# Editing a minibinder against a Bacteroidales tyrosine protein kinase

Target, a tyrosine protein kinase from Bacteroidales (possibly a single domain): MYKRLINPKYTHLTSFLEKLPDVFETSGETIYTGRNLIKVFEVEGLTVNVKRYGVPLLINRFAYTFFRKPKGFRAYTYPYILAERGINTPEPIAYMEERSMGLIKYSYFVSIQSPYKSFLYEIGNMEVDEIKEFTKAFALFTSDMHKKDVYHKDYSPGNILCGKKDGEYDFCLVDINRMEFGPVNVEKGCANFARLWGQPSFFRYLAKVYADDRDADVNECIEWVMHYRKKFWKYYSGKYKVRYNLKFD

Starting binder, 65 residues: SLMKRIVKELTKQFKTAYEKGIDLDGDNYDNFELILNYLKKYKKENKDVDKDLIDLIEFIKKHFF

Computed backbone of the complex, before any changes:
């Protein structure tokens, strides 16, 4: 039974982890409030991210009984798969379940806080000429991920943290519990960019770099990237306020 | 049979989710899709599929996909 999983590198944090469910509401620095609550803690010289998941729906419990592990369990185990494939994600510390009367209440995923930032939110109104080297680096990162049989089903600006390593752009993936592992054909790969913010010039150049790296037809990849982007943003803009200057062409 | 009980309970739960307007994003989408695919596979692999299973598959497809 997976009541608590702890990364052997972090057994010195056991006292913190044991107390965490009891103090979570009243401690730490809140960085996101929604269906899940995300907080940051400073513990023994480490900056630690804690994601608390809410109580599952009954339908979801059926799925978790027969077909898949809970969100937090996958959030803890998938980073080890990504590490084996050389794809950057925060190092996992622990997974824990809080139970009352045999029922899961809350569950927690604990990881090292990435120092990288959500730069992809900032490019929504930029033209590609302002960010050409960034766009190339990002397209190559995504192509590499897809060549390694990894597909991020929530590939949006908040889940792709950006920074520099040795003077070059570097990326760190978060919210990975929905990742798919298996072959990613080129069309499916082109569809993975659909939820990103950006102007048409960004997506056209992104598609070109991606196609070249996948040994695929550039015009076909541009068509697929632009098609799936249009499909998503027409849907999204019909339901929600778009927070950048959305242009389709 | 066990499958008939499962279909009856899932029918109840999916109808409740629809009536409550459950948002179909993230893990909810994935879990609903996994359940739908399981039911479709069961239908394909079994000769004596009753109407309740067929109705459940169509309900999920219509209201959530």

The target site had a hydrophobic patch (L57, L58, I59, F62, A63, F67) and a polar, largely basic region (R35, N60, Y64, R68, K71, R74, K153, N177, R178). The binder faced it with helix 1, helix 2 and the loop between them. All structures below were computed, and the binding outcomes are predictions drawn from them, not measurements.

## I6->V

The first mutant carried I6->V in helix 1. Predicted outcome: no change in affinity. I6 had rested against target F62, and the shorter valine lost steady contact, while binder N31 settled against target N60. The lost contact apparently mattered little. The starting binder remained the best design so far.

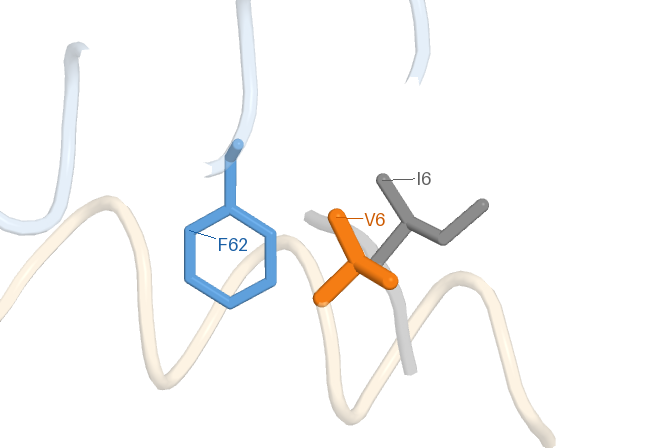
I6->V beside target F62, with the old side chain gray, the new one orange and the target residue blue. Each close-up shows one of several predicted models, with close polar atoms joined by dashes; only those that persist from model to model count as bonds in the text.

## D23->E and I35->V

With D23->E in the loop and I35->V in helix 2, predicted affinity stayed about where it was. D23 had grazed target R35, whereas the longer E23 hydrogen-bonded to target Y240. V35 still met target F62, and binder Y38 now did too. The edits could have been individually neutral or mutually offsetting, and neither was kept.

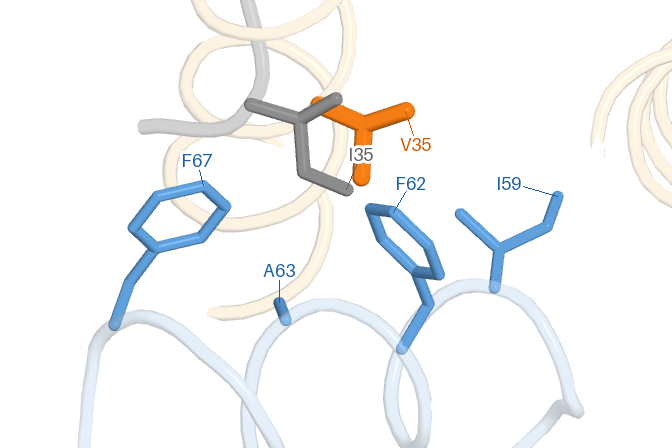
I35->V with target I59, F62, A63 and F67.

## L10->Y

L10->Y in helix 1 was predicted to be detrimental to binding, relative to the best design so far. L10 had lain against target F62, but the mutant could not be reliably placed on the target. The bulkier, more polar tyrosine may not have fitted, though there were no contacts to confirm this. Leucine stayed.

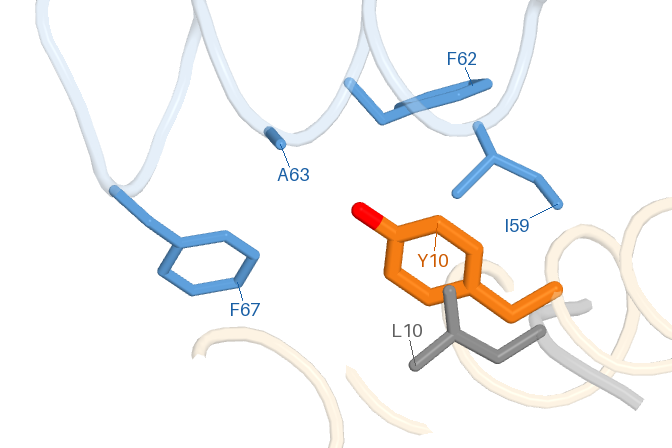
L10->Y with target I59, F62, A63 and F67.

## E33->K

E33->K in helix 2 had a neutral influence on predicted binding. Neither side chain made steady contact with the target, which probably explains why a charge reversal was tolerated against so basic a site. The edit was not kept.

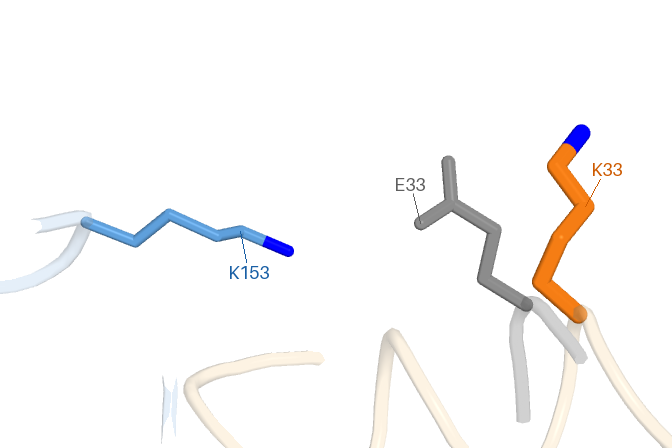
E33->K with target K153.

## Y38->W

If Y38->W were made in helix 2, the prediction ran, binding would be improved. Y38 had contacted target F67, and the larger tryptophan spanned both F62 and F67. Binder I35 also reached target I59, while binder G26 lost its backbone hydrogen bond to target R178. Covering more hydrophobic surface plausibly outweighed that loss. This mutant became the best design so far.

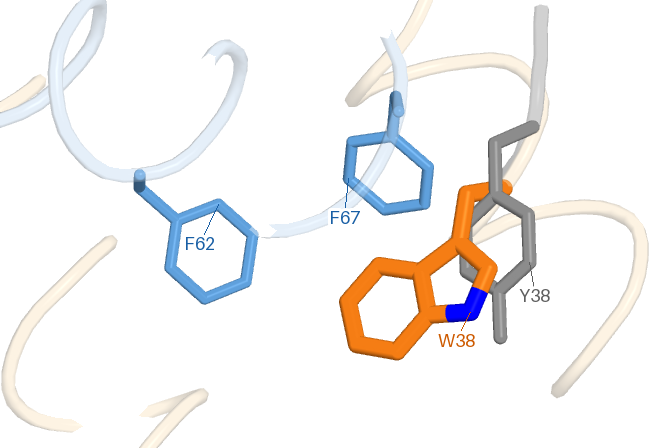
Y38->W with target F62 and F67.

## I22->F

Taken on its own, the loop edit I22->F appeared to disfavor binding in the model. Both side chains leaned on target L57. Binder D25 gained packing and a salt bridge with target R35, binder G26 regained its bond to target R178, and binder I35 left target I59. These mixed changes did not explain the setback. I22 was retained.

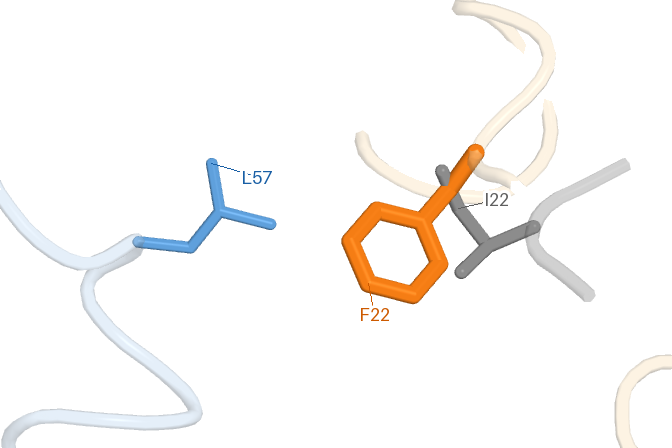
I22->F with target L57.

## D27->E and N28->D

This mutant combined D27->E and N28->D, early in helix 2. Predicted outcome: a large gain of affinity. E27 preserved the salt bridges to target R68 and R74, the hydrogen bond to Y64 and the contact with K71, and added a hydrogen bond to target N177. D28 kept asparagine's hydrogen bond to target N60 and formed a salt bridge with target R35, as did binder D25.

Longer reach and extra negative charge probably suited this basic region, although the credit could not be divided between the edits. Both joined W38 in the best design so far.

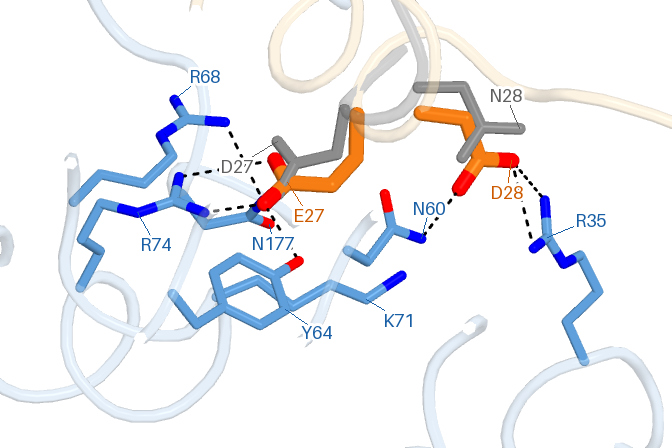
D27->E and N28->D with target R35, N60, Y64, R68, K71, R74 and N177.

## I6->S

With I6->S in helix 1, the computed affinity held roughly steady. The small, polar serine still touched target F62, as isoleucine had. Together with the valine mutant, this suggested that position 6 contributed little despite lying at the interface. I6 stayed.

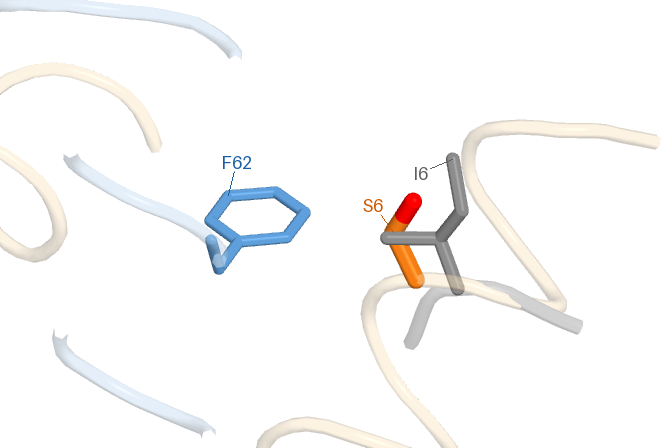
I6->S with target F62.

## D28->V

Relative to the best design so far, D28->V in helix 2 was expected to be highly detrimental to binding. Aspartate had paired with target R35 and hydrogen-bonded to target N60. Valine can do neither and only brushed N60. The loss of these polar interactions was the likely cause, and D28 was retained.

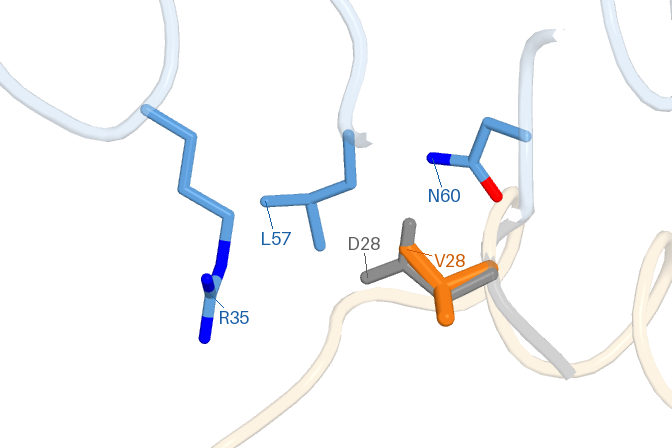
D28->V with target R35, L57 and N60.

## E9->F

E9->F in helix 1 favored binding in the prediction. Glutamate had hardly reached target L58, whereas phenylalanine lay against both L58 and F62. An aromatic ring presumably matched these nonpolar neighbors better than a carboxylate, even though binder I35 lost contact with target I59. F9 was carried forward with E27, D28 and W38.

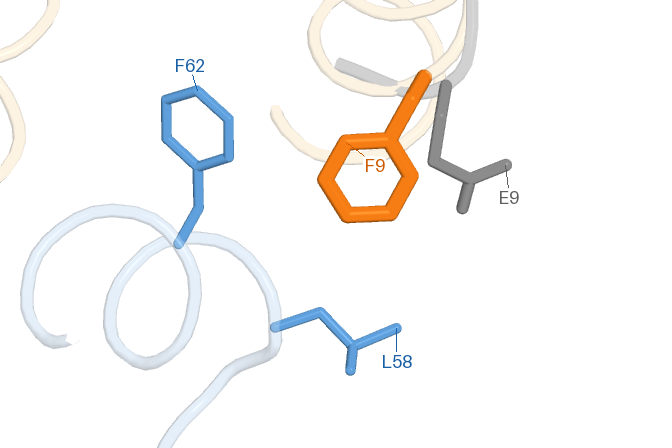
E9->F with target L58 and F62.

## Q13->F and E27->W

If Q13->F in helix 1 and E27->W in helix 2 were made together, binding would be severely compromised, according to the model. Q13 had contacted target L58 and I59, and E27 had bonded with target Y64, R68, R74 and N177. No trustworthy arrangement of the mutant complex emerged. Losing the acid was a plausible cause, but the effect of F13 could not be separated. Both edits were dropped.

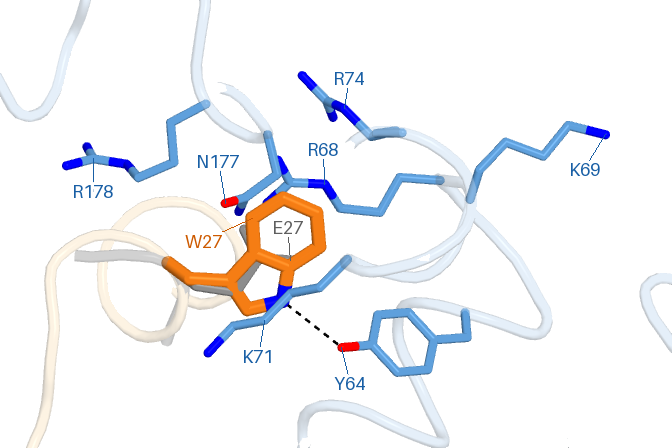
E27->W with target Y64, R68, K71, R74 and N177.

## F9->K and D28->G

Taken as a pair, F9->K in helix 1 and D28->G in helix 2 appeared to strongly disfavor predicted binding. K9 gave up the ring's contacts with target L58 and F62. G28 lost the salt bridge to target R35 and scarcely met N60, although binder D25 gained contact with R35. Either edit could have hurt, and glycine can also destabilize a helix. Neither was kept.

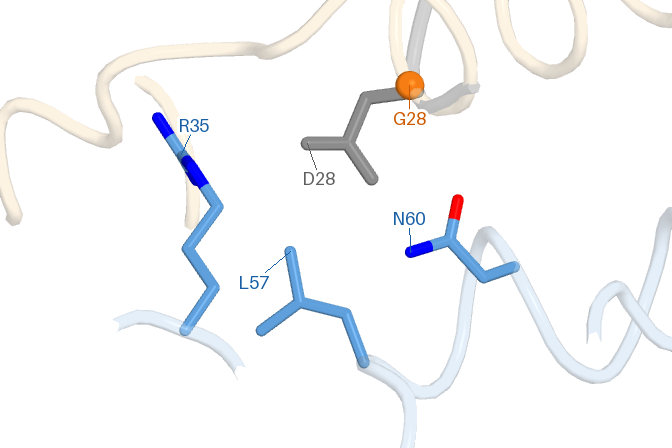
D28->G with target R35, L57 and N60.

## L34->D

The next mutant carried L34->D in helix 2. Predicted outcome: loss of affinity. In the best design so far, L34 rested against target R68. D34 formed a salt bridge with that arginine and touched target F67, but binder E27 lost its own bridge to R68. The new acid may simply have competed for an occupied partner while removing nonpolar surface. L34 stayed.

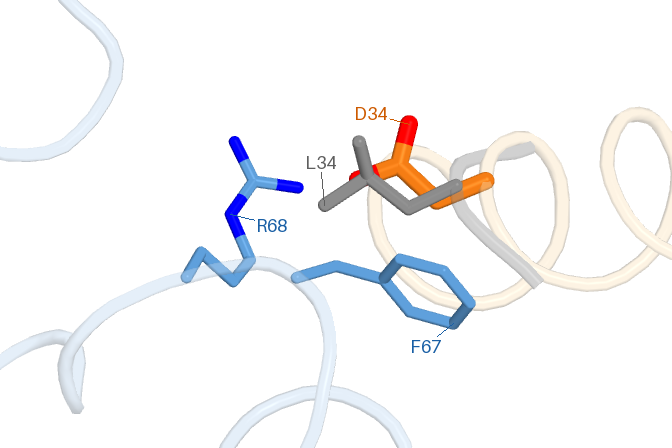
L34->D with target F67 and R68.

## E27->Y

With E27->Y in helix 2, predicted affinity fell sharply. Tyrosine spread across target Y64, R68, P70, K71, R74, N177 and R178, and made backbone-mediated hydrogen bonds with target R68 and K69. Binder D30 also gained contact with R68. However, glutamate's salt bridges and hydrogen bonds vanished, as did the bond from binder N31 to target Y64. Broad contact apparently could not replace complementary charge, so E27 was retained.

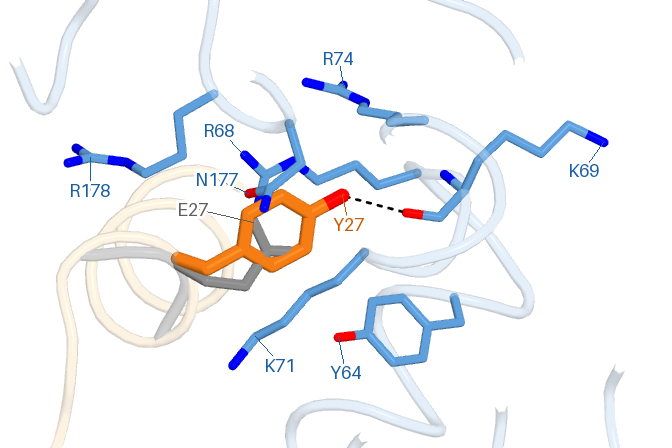
E27->Y with target Y64, R68, K69, K71, R74, N177 and R178.

## L24->V and N31->S

L24->V in the loop and N31->S in helix 2 were together predicted to be detrimental to binding. Position 24 went from skimming target R35 and L57 to skimming R35 alone. N31 had hydrogen-bonded to target N60, Y64 and R68 and touched A63, whereas the shorter serine held only N60. That shrunken network seemed the likelier cause, though neither edit was tested alone. Both were dropped.

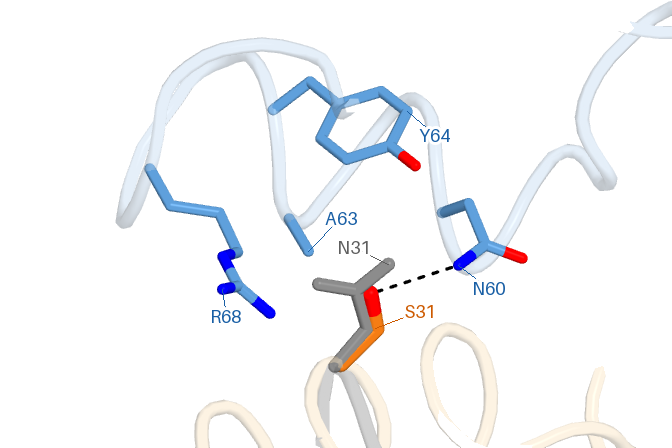
N31->S with target N60, A63, Y64 and R68.

## D23->Y

D23->Y in the loop had a neutral influence on modeled binding. Tyrosine, like aspartate, made only glancing contact with target R35. As with the earlier mutant containing E23, the result was consistent with a tolerant, peripheral position. The edit was not kept.

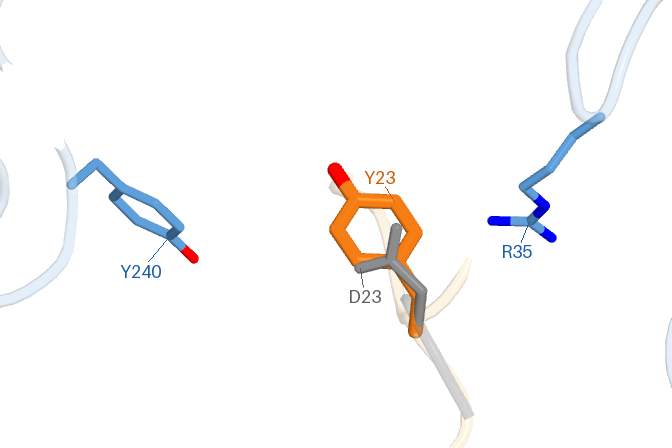
D23->Y with target R35 and Y240.

## The resulting design and the target's preferences

The best design overall: SLMKRIVKFLTKQFKTAYEKGIDLDGEDYDNFELILNWLKKYKKENKDVDKDLIDLIEFIKKHFF

It carried E9->F, D27->E, N28->D and Y38->W, had a confidently modeled interface and was predicted to bind far better than the start.

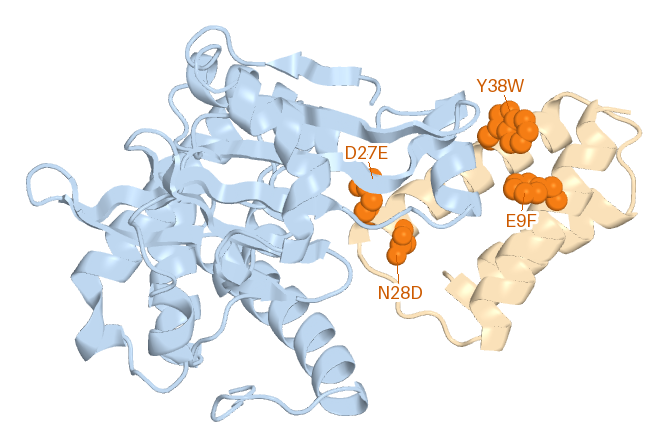
The whole final complex, with the target pale blue, the binder pale orange and the side chains that differ from the start as orange spheres.

Over the target's hydrophobic patch, the predictions favored aromatic side chains at specific binder positions: phenylalanine at 9 against target L58 and F62, and tryptophan at 38 against target F62 and F67. Binder L10, Q13, F14, I22, F32 and I35 filled out this face. Aromatics did not help everywhere, since leucine was preferred to tyrosine at 10 and isoleucine to phenylalanine at 22.

Against the basic region, the predictions favored glutamate at binder position 27 for target R68 and R74, and aspartate at 28 for target R35 and N60. Binder D25 and D30 supplied further salt bridges, and N31 a network of hydrogen bonds. Every mutant that replaced the acid at 27 or 28 with an uncharged residue fared far worse, yet adding an acid at 34 also hurt. Positions 6, 23 and 33 tolerated the edits tried without benefiting. The predictions thus favor keeping E27, D28 and probably N31, and avoiding an extra acid that competes for their partners.